The target is a bacterial guanylate kinase, the enzyme that phosphorylates GMP to make GDP. The binder is a nanobody, numbered sequentially along its chain.

Target sequence: MTRPKRGVMIIVSAPSGAGKTTLCRELLKIVPALRFSVSYTTRPPRHREKNGKDYFFVSPEEFERMERRGEFIEREEIFGNLYGTSRKNIDSMLASGDDVLLDVDTRGAKNLKQALNEGIYVFILPPSLQALEERLKRRGSEDEPSMIRRLERAVDEINDNYWYDYIIFNDRVKTSVSVLQSIYVAEKNRRIRQLDKVAEVIRSKEAGRTDGKNYR

Starting nanobody: QVQLQESGGGLVQAGGSLRLSCAASGRTDDIIFMGWFRQAPGKEREFVAAIDVETGRTNYADSVKGRFTISRDNAKNTVYLQMNSLKPEDTAVYYCAALVKIWRPFRETYWGQGTQVTVSS

Modelled complex:
Amino acid sequence: MTRPKRGVMIIVSAPSGAGKTTLCRELLKIVPALRFSVSYTTRPPRHREKNGKDYFFVSPEEFERMERRGEFIEREEIFGNLYGTSRKNIDSMLASGDDVLLDVDTRGAKNLKQALNEGIYVFILPPSLQALEERLKRRGSEDEPSMIRRLERAVDEINDNYWYDYIIFNDRVKTSVSVLQSIYVAEKNRRIRQLDKVAEVIRSKEAGRTDGKNYR
Amino acid sequence: QVQLQESGGGLVQAGGSLRLSCAASGRTDDIIFMGWFRQAPGKEREFVAAIDVETGRTNYADSVKGRFTISRDNAKNTVYLQMNSLKPEDTAVYYCAALVKIWRPFRETYWGQGTQVTVSS
């Protein structure tokens, strides 16, 4: 049996309000080979959840130990429970041949780029700053100075994240999901990922050539 | 979608008590947590308390442990925050929040409009 080829990692980041979560969810529905990374959490398992499948369930003390050892590329606190994305787990999934989708903020993405120097980094933007402004206005009872500060922060995030491989302007969800899927398919077919298959085709011709020396 | 309606805020003197309530409506079947956050002027929103709707497990921020108690009425999809021994530092807009499972592993937080709690010295 041949070992599975190392999987592809797609990292998606976005400023607040750009629709990242929706795009990632829709992509996973249409690309069954693509898996989301399994996070660690201090939350107890629910009735039907299984350790290692839904989450890695750990005690708060274990989580803190892992964090002090630098095992998480990203962590967050959600309603008083901790969630963490493990670099080792991502690497293990890729090594087993799984294609992995990561929904991380720009800090997590930078940490991951530095740690693994691998992956396809996609930045999601609203279609314009005007569209972002409109989305922020619909959400809040925020005053004008708070809105200006949020827009300025969004511009800073765009400027700070010029290093991403791809940018998607998310206006319509279905179109944006199609672009994201196209990126995934294209990256699966890069020349460097096809070298074993090319070598196999060449060996097949060479084998036929050694067998097919006919003098007529 | 989930809609959240808070009530119970107001003005109270230090050492006093208030009880906040939050009723959830809409698509409540996928709620994972309900809880409370607060935001003082010029500060970021911070976690206060949460309850796991399946297990009943509660979590509290260190600053409120022993003084605040979160509870839930399952039949009404309502959570309560009993706030005792209030301090001026507890002055903030208190937001009810619900974490909802959308599609594993994705989650979304829904927010109420907030209720003002003012603790005078």

The site on the target spans a helical stretch from K20 to L28, strand residues such as E74, E76 and D103, and loops carrying F36, R43 to H47, Y55 and F79. All structures and binding outcomes here are computer predictions, and none has been measured in an experiment. Every edit is made to the nanobody, and each round is compared with the best design so far.

Problem: What happens when the starting design takes I32R in CDR1 and R57E in CDR2?

Solution: Predicted binding is reduced. Originally the backbone of I32 hydrogen-bonds to target R46, and R57 rests against target P44. The variant has no reliable pose, so its contacts are unknown. An arginine beside target R46 may be repelled, though either edit could be responsible.

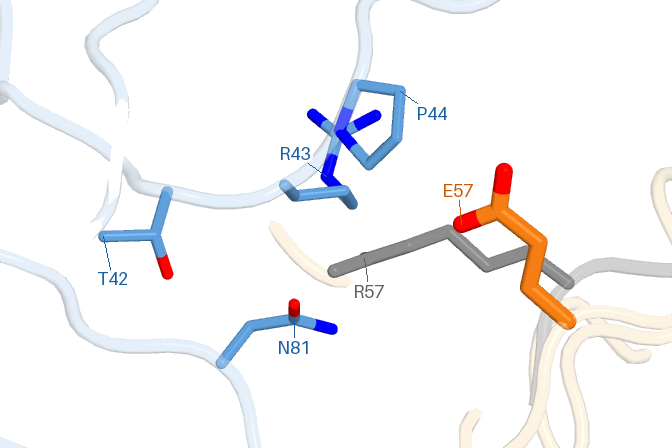
R57E near target T42, R43, P44 and N81, with the old side chain gray, the new one orange and target residues blue. Throughout, dashed lines are the polar contacts of just the one model drawn; the discussion ignores those that don't recur across predictions.

Problem: How does the starting design respond to E54D in CDR2 and P105G in CDR3?

Solution: It becomes inferior by the computed score, and its placement is uncertain. E54 originally forms a salt bridge with target R46 and a hydrogen bond to the backbone of target H47, while P105 touches target F36. Aspartate may fall short of those partners, and glycine offers no side chain for packing.

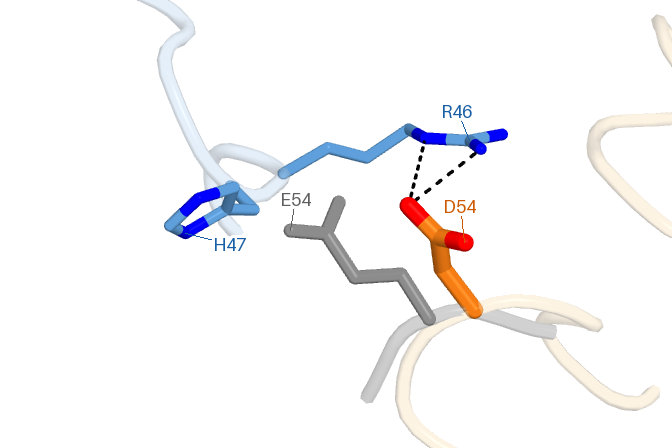
E54D beside target R46 and H47.

Problem: What follows from F33R in CDR1 together with E54Y?

Solution: Predicted binding is sharply reduced, and no dependable pose emerges. F33 normally lies against target R43 and F79, where arginine would plausibly trade aromatic packing for charge repulsion. Tyrosine also removes the acid that pairs with target R46.

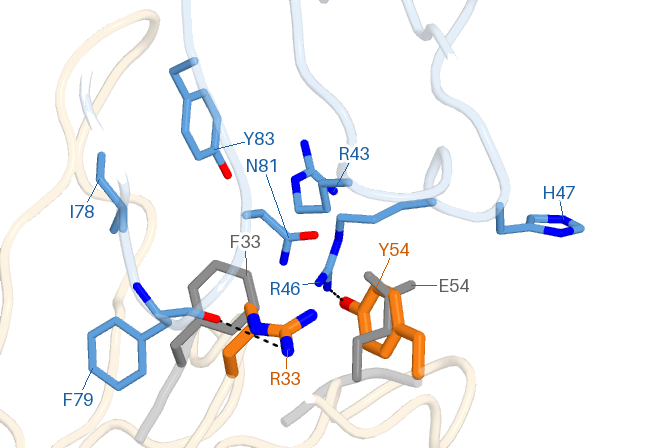
F33R and E54Y among target R43, R46, H47 and F79.

Problem: What do the conservative edits D52N in CDR2 and R104K in CDR3 do?

Solution: The variant is far inferior by the computed score and cannot be placed with confidence. D52 originally forms a salt bridge with target R46, whereas R104 has no lasting contact. Suspicion therefore falls on asparagine, which gives up the charge without adding packing surface, although neither edit is tested alone.

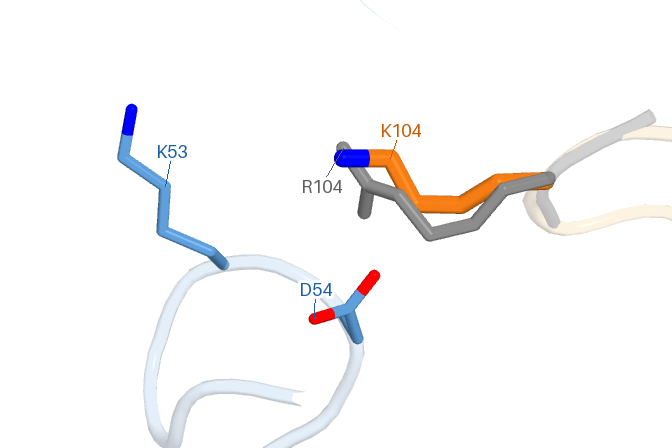
R104K with target K53 and D54.

Problem: How does the design fare with D52F and R57K in CDR2, plus P105R in CDR3?

Solution: Predicted binding is greatly improved, and all three edits are carried forward. F52 exchanges the salt bridge for packing against target P44 and R46, whose ring and long side chain offer surfaces suited to an aromatic group. K57 only grazes target T42 and P44. R105 keeps the contact with target F36 and adds hydrogen bonds to target S39 and the backbone of S37.

Elsewhere, binder E54 gains a hydrogen bond to target H47, and binder K101 comes near the like charge of target R46. The new contacts at 52 and 105 are plausible sources of the gain, but the credit cannot be divided.

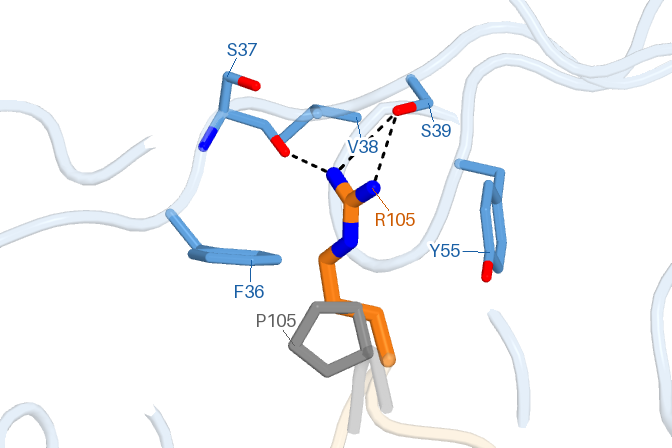
P105R beside target F36, S37, S39 and Y55.

Problem: Starting from this design, what comes of N59M in CDR2 and R105S?

Solution: Predicted binding is heavily reduced, leaving no trustworthy pose. N59 only brushes target F79, G80 and N81, while R105 engages target F36, S37 and S39. Serine is probably too short to do the same, and methionine may fit poorly as well.

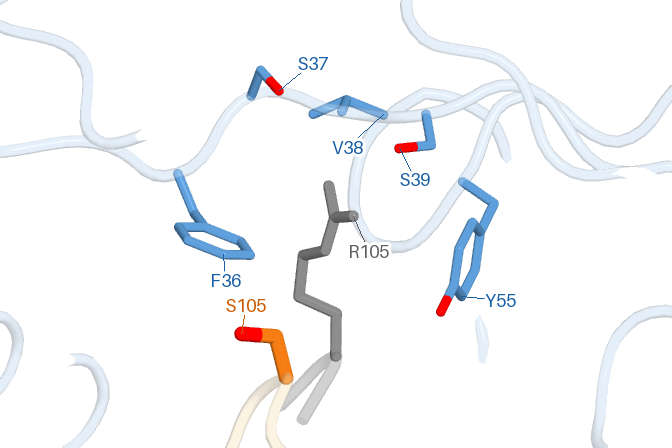
R105S, laid onto the earlier design's pose, near target F36, S37 and S39.

Problem: What is the effect of G35T in CDR1 and F106H in CDR3?

Solution: By the computed score this pair is much inferior, and the pose is unresolved. G35 sits just within reach of target F79, so threonine may crowd that ring. F106 packs against target T21, C24, R25, L28 and F36, a largely nonpolar patch that histidine would likely suit less well.

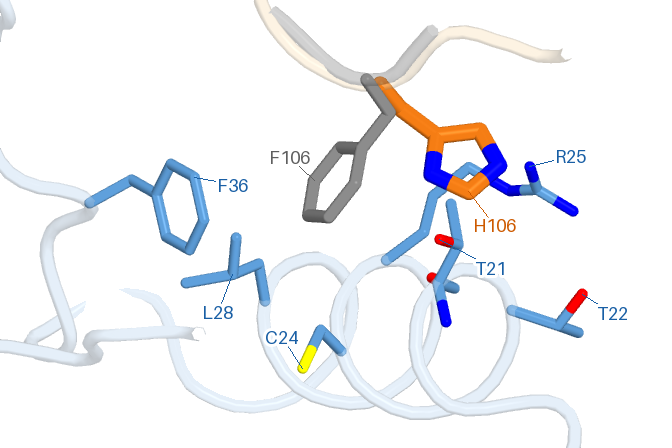
F106H, overlaid on the earlier design's pose, with target T21, C24, R25, L28 and F36.

Problem: Where do N59H and the CDR3 edit K101R lead?

Solution: They lead to greatly reduced predicted binding, with no settled pose. K101 is already close to positively charged target R46, and arginine preserves that conflict in a bulkier form. Histidine puts a ring where N59 skims target F79 to N81. Either could cause the loss.

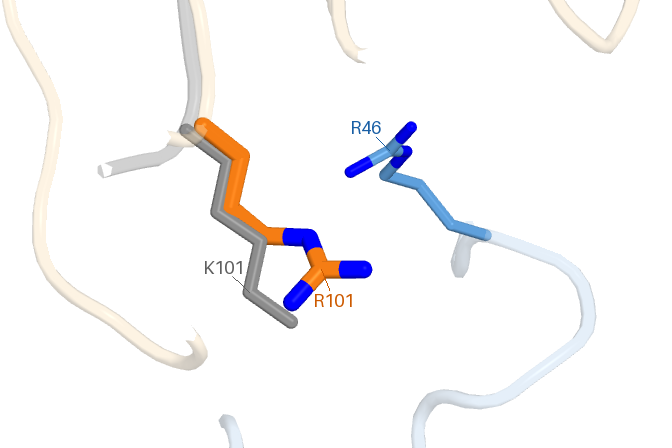
K101R, placed on the earlier design's pose, beside target R46.

Problem: What about I32Y, K101W and F106L together?

Solution: Predicted binding is again strongly reduced, and the complex cannot be modelled reliably. I32 packs against target R46 and K101 lies nearby, so two large rings may overfill that area. Leucine also has less surface than F106 to lay across the target's helix and F36.

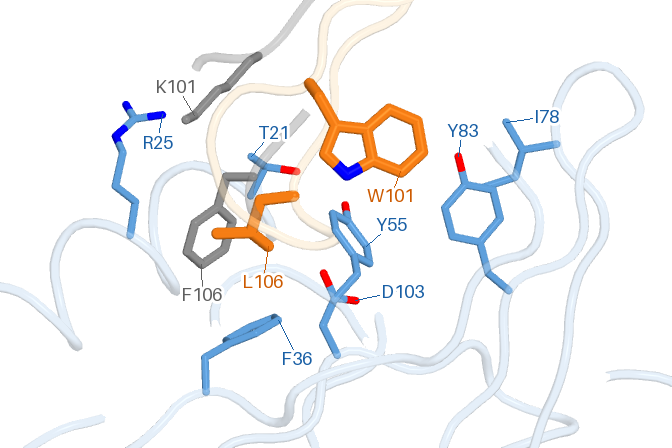
F106L and K101W with target T21, R25, F36, Y55 and I78.

Problem: How do A50F and F52L in CDR2 work out alongside W103Y in CDR3?

Solution: The result is far inferior by the computed score and lacks a credible pose. A50 already touches target F79, so phenylalanine may not fit. The other edits shrink side chains that make contact: F52 with target P44 and R46, and W103 with target R25, L28 and K29.

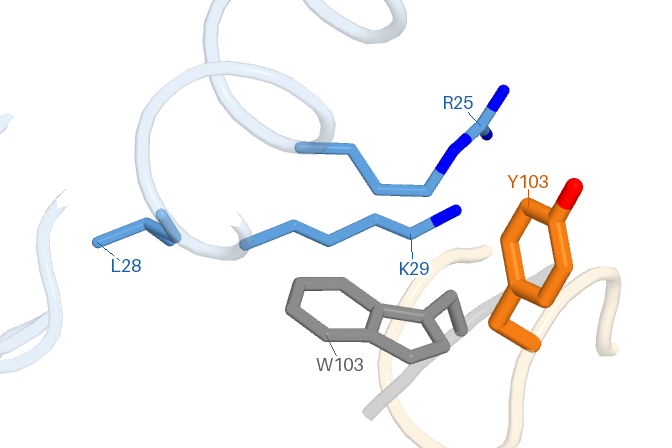
W103Y, superimposed on the earlier design's pose, near target R25, L28 and K29.

Problem: What happens in CDR3 with K101P and R104K?

Solution: Predicted binding is improved, and both edits join the best design so far. P101 lightly touches target R46 without the lysine's repelling charge, and it may also steady the loop. K104 has no persistent contact, where R104 grazed target L28. The backbone of binder D30 gains a hydrogen bond to target R46, while binder F106 leaves target F36.

Relief of repulsion is a reasonable explanation, though unproven. R104K also appears in round 4, so its effect cannot be read from either pair alone.

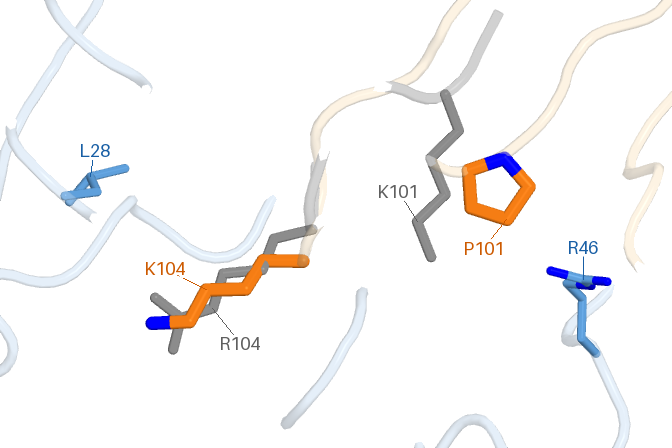
K101P and R104K with target L28 and R46.

Problem: What results from T55Y in CDR2 combined with P101D?

Solution: Predicted binding is reduced. The new tyrosine hydrogen-bonds to the backbone of target H47, where threonine made no stable contact. D101 forms a salt bridge with target R43 and hydrogen-bonds to target Y55, but also approaches the negative charge of target E49. Binder D30 loses its bonds to target R46, and binder F47 leaves target G80. These costs may outweigh the new contacts.

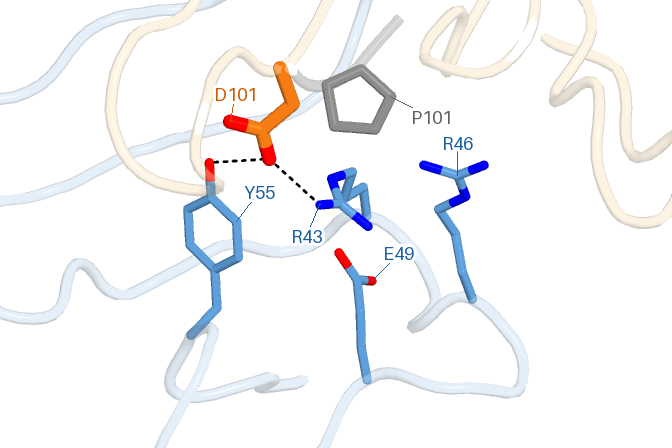
P101D among target R43, R46, E49 and Y55.

Problem: How does CDR2 respond to F52L with E54T?

Solution: This variant is inferior by the computed score. L52 keeps target P44 but no longer reaches R46. T54 still touches target R46, but gives up the glutamate's salt bridge to it and the hydrogen bonds to target H47. Binder F106 also slips off target R25 and L28. New contacts elsewhere, including a salt bridge from binder E44 to target R149, apparently do not compensate.

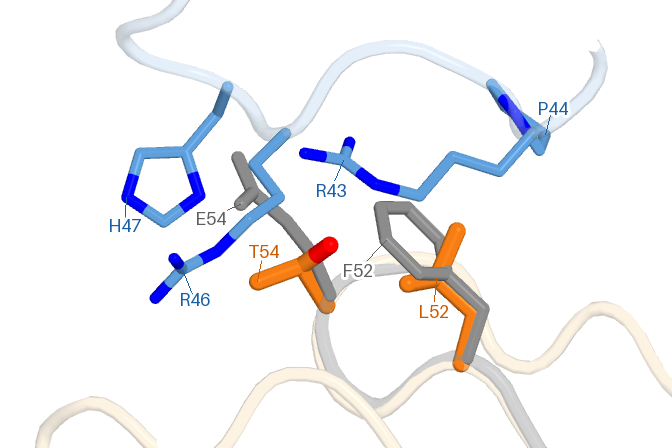
E54T and F52L, with the old binder laid onto the new pose, near target P44, R46 and H47.

Problem: What do F52Y and F106K bring?

Solution: They bring a large reduction in predicted binding. Y52 retains the packing on target P44 and R46 and adds a hydrogen bond to the P44 backbone. K106 touches target F36 and pairs with target D103, but abandons the phenylalanine's contacts with target T21, R25 and L28. Binder E54 loses its salt bridge, and binder K57 and N59 lose packing. Removing the ring at 106 is a likely cost, though the tyrosine may contribute.

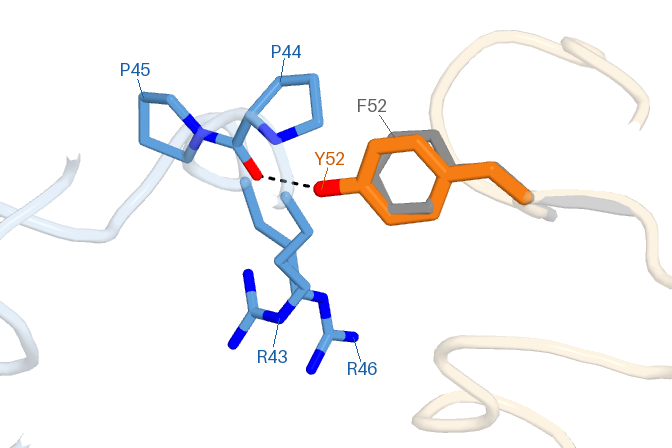
F52Y, with the old binder laid onto the new pose, beside target R43, P44, P45 and R46.

Problem: What follows from I32L in CDR1 and R107T in CDR3?

Solution: The design is superior by the computed score, and both edits stay. L32 packs against target R43 as well as R46. T107 makes no regular contact, giving up a hydrogen bond to target Y55 but removing a positive charge near target R43. Binder F52 gains target P45, and binder W103 leaves target K29 while gaining C24 and F36.

Binder D30 and E54 both lose salt bridges to target R46, which suggests that better packing and less repulsion can outweigh such pairs.

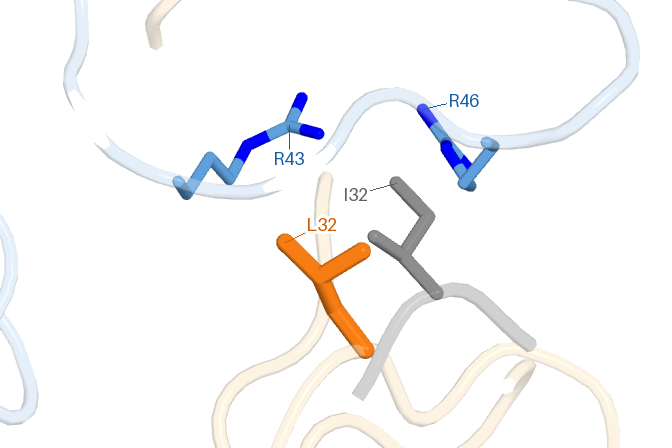
I32L beside target R43 and R46.

Problem: What is the outcome of L99D and R105Q in CDR3?

Solution: Predicted binding is reduced, so neither edit is kept. L99 packs against target I78 and F79, whereas D99 holds only F79 and brings a charge to a nonpolar spot. In the best design so far, R105 forms salt bridges with target E74, E76 and D103 and a hydrogen bond to T85. Q105 instead hydrogen-bonds to target S37 and S39, and being neutral it cannot balance the acids.

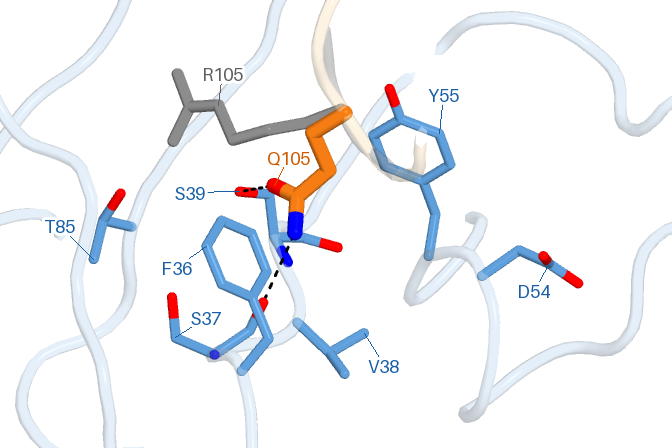
R105Q near target F36, S37, S39, Y55 and T85.

The best design overall comes from round 15 and carries I32L, D52F, R57K, K101P, R104K, P105R and R107T. Its predicted binding is greatly improved over the start, and its interface is modelled with confidence.

Final nanobody: QVQLQESGGGLVQAGGSLRLSCAASGRTDDILFMGWFRQAPGKEREFVAAIFVETGKTNYADSVKGRFTISRDNAKNTVYLQMNSLKPEDTAVYYCAALVPIWKRFTETYWGQGTQVTVSS

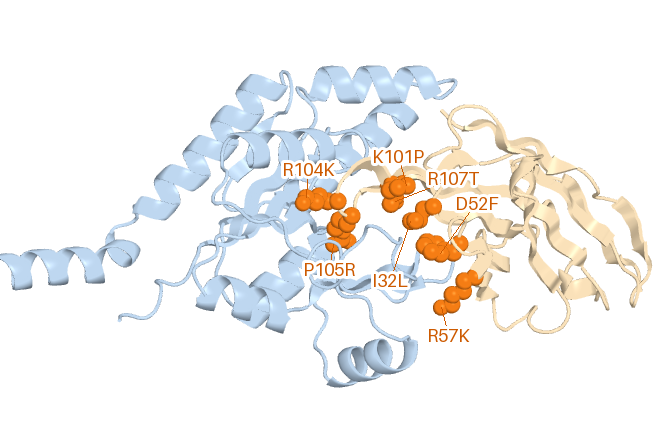
The whole final complex, with the target pale blue, the binder pale orange and side chains that differ from the start as orange spheres.

The predictions favor a nonpolar cradle for target F79, built from binder F33, F37, F47, A50, A97, L99 and T109, with the small G35 and A50 left small. Along target R43 to H47, they favor leucine at binder position 32, phenylalanine at 52 and a glutamate at 54 that hydrogen-bonds to target H47. Binder W103 and F106 supply large aromatic rings for the target's helix and F36, and binder R105 supplies a long, positive side chain for target E74, E76 and D103.

Since every round combines edits, the warnings are inferences. The predictions favor uncharged residues at binder positions 101 and 107, near the target's arginines. They disfavor added bulk around target F79, shorter side chains at binder 54 and 105, and giving up aromatic packing at 106, even in exchange for a salt bridge.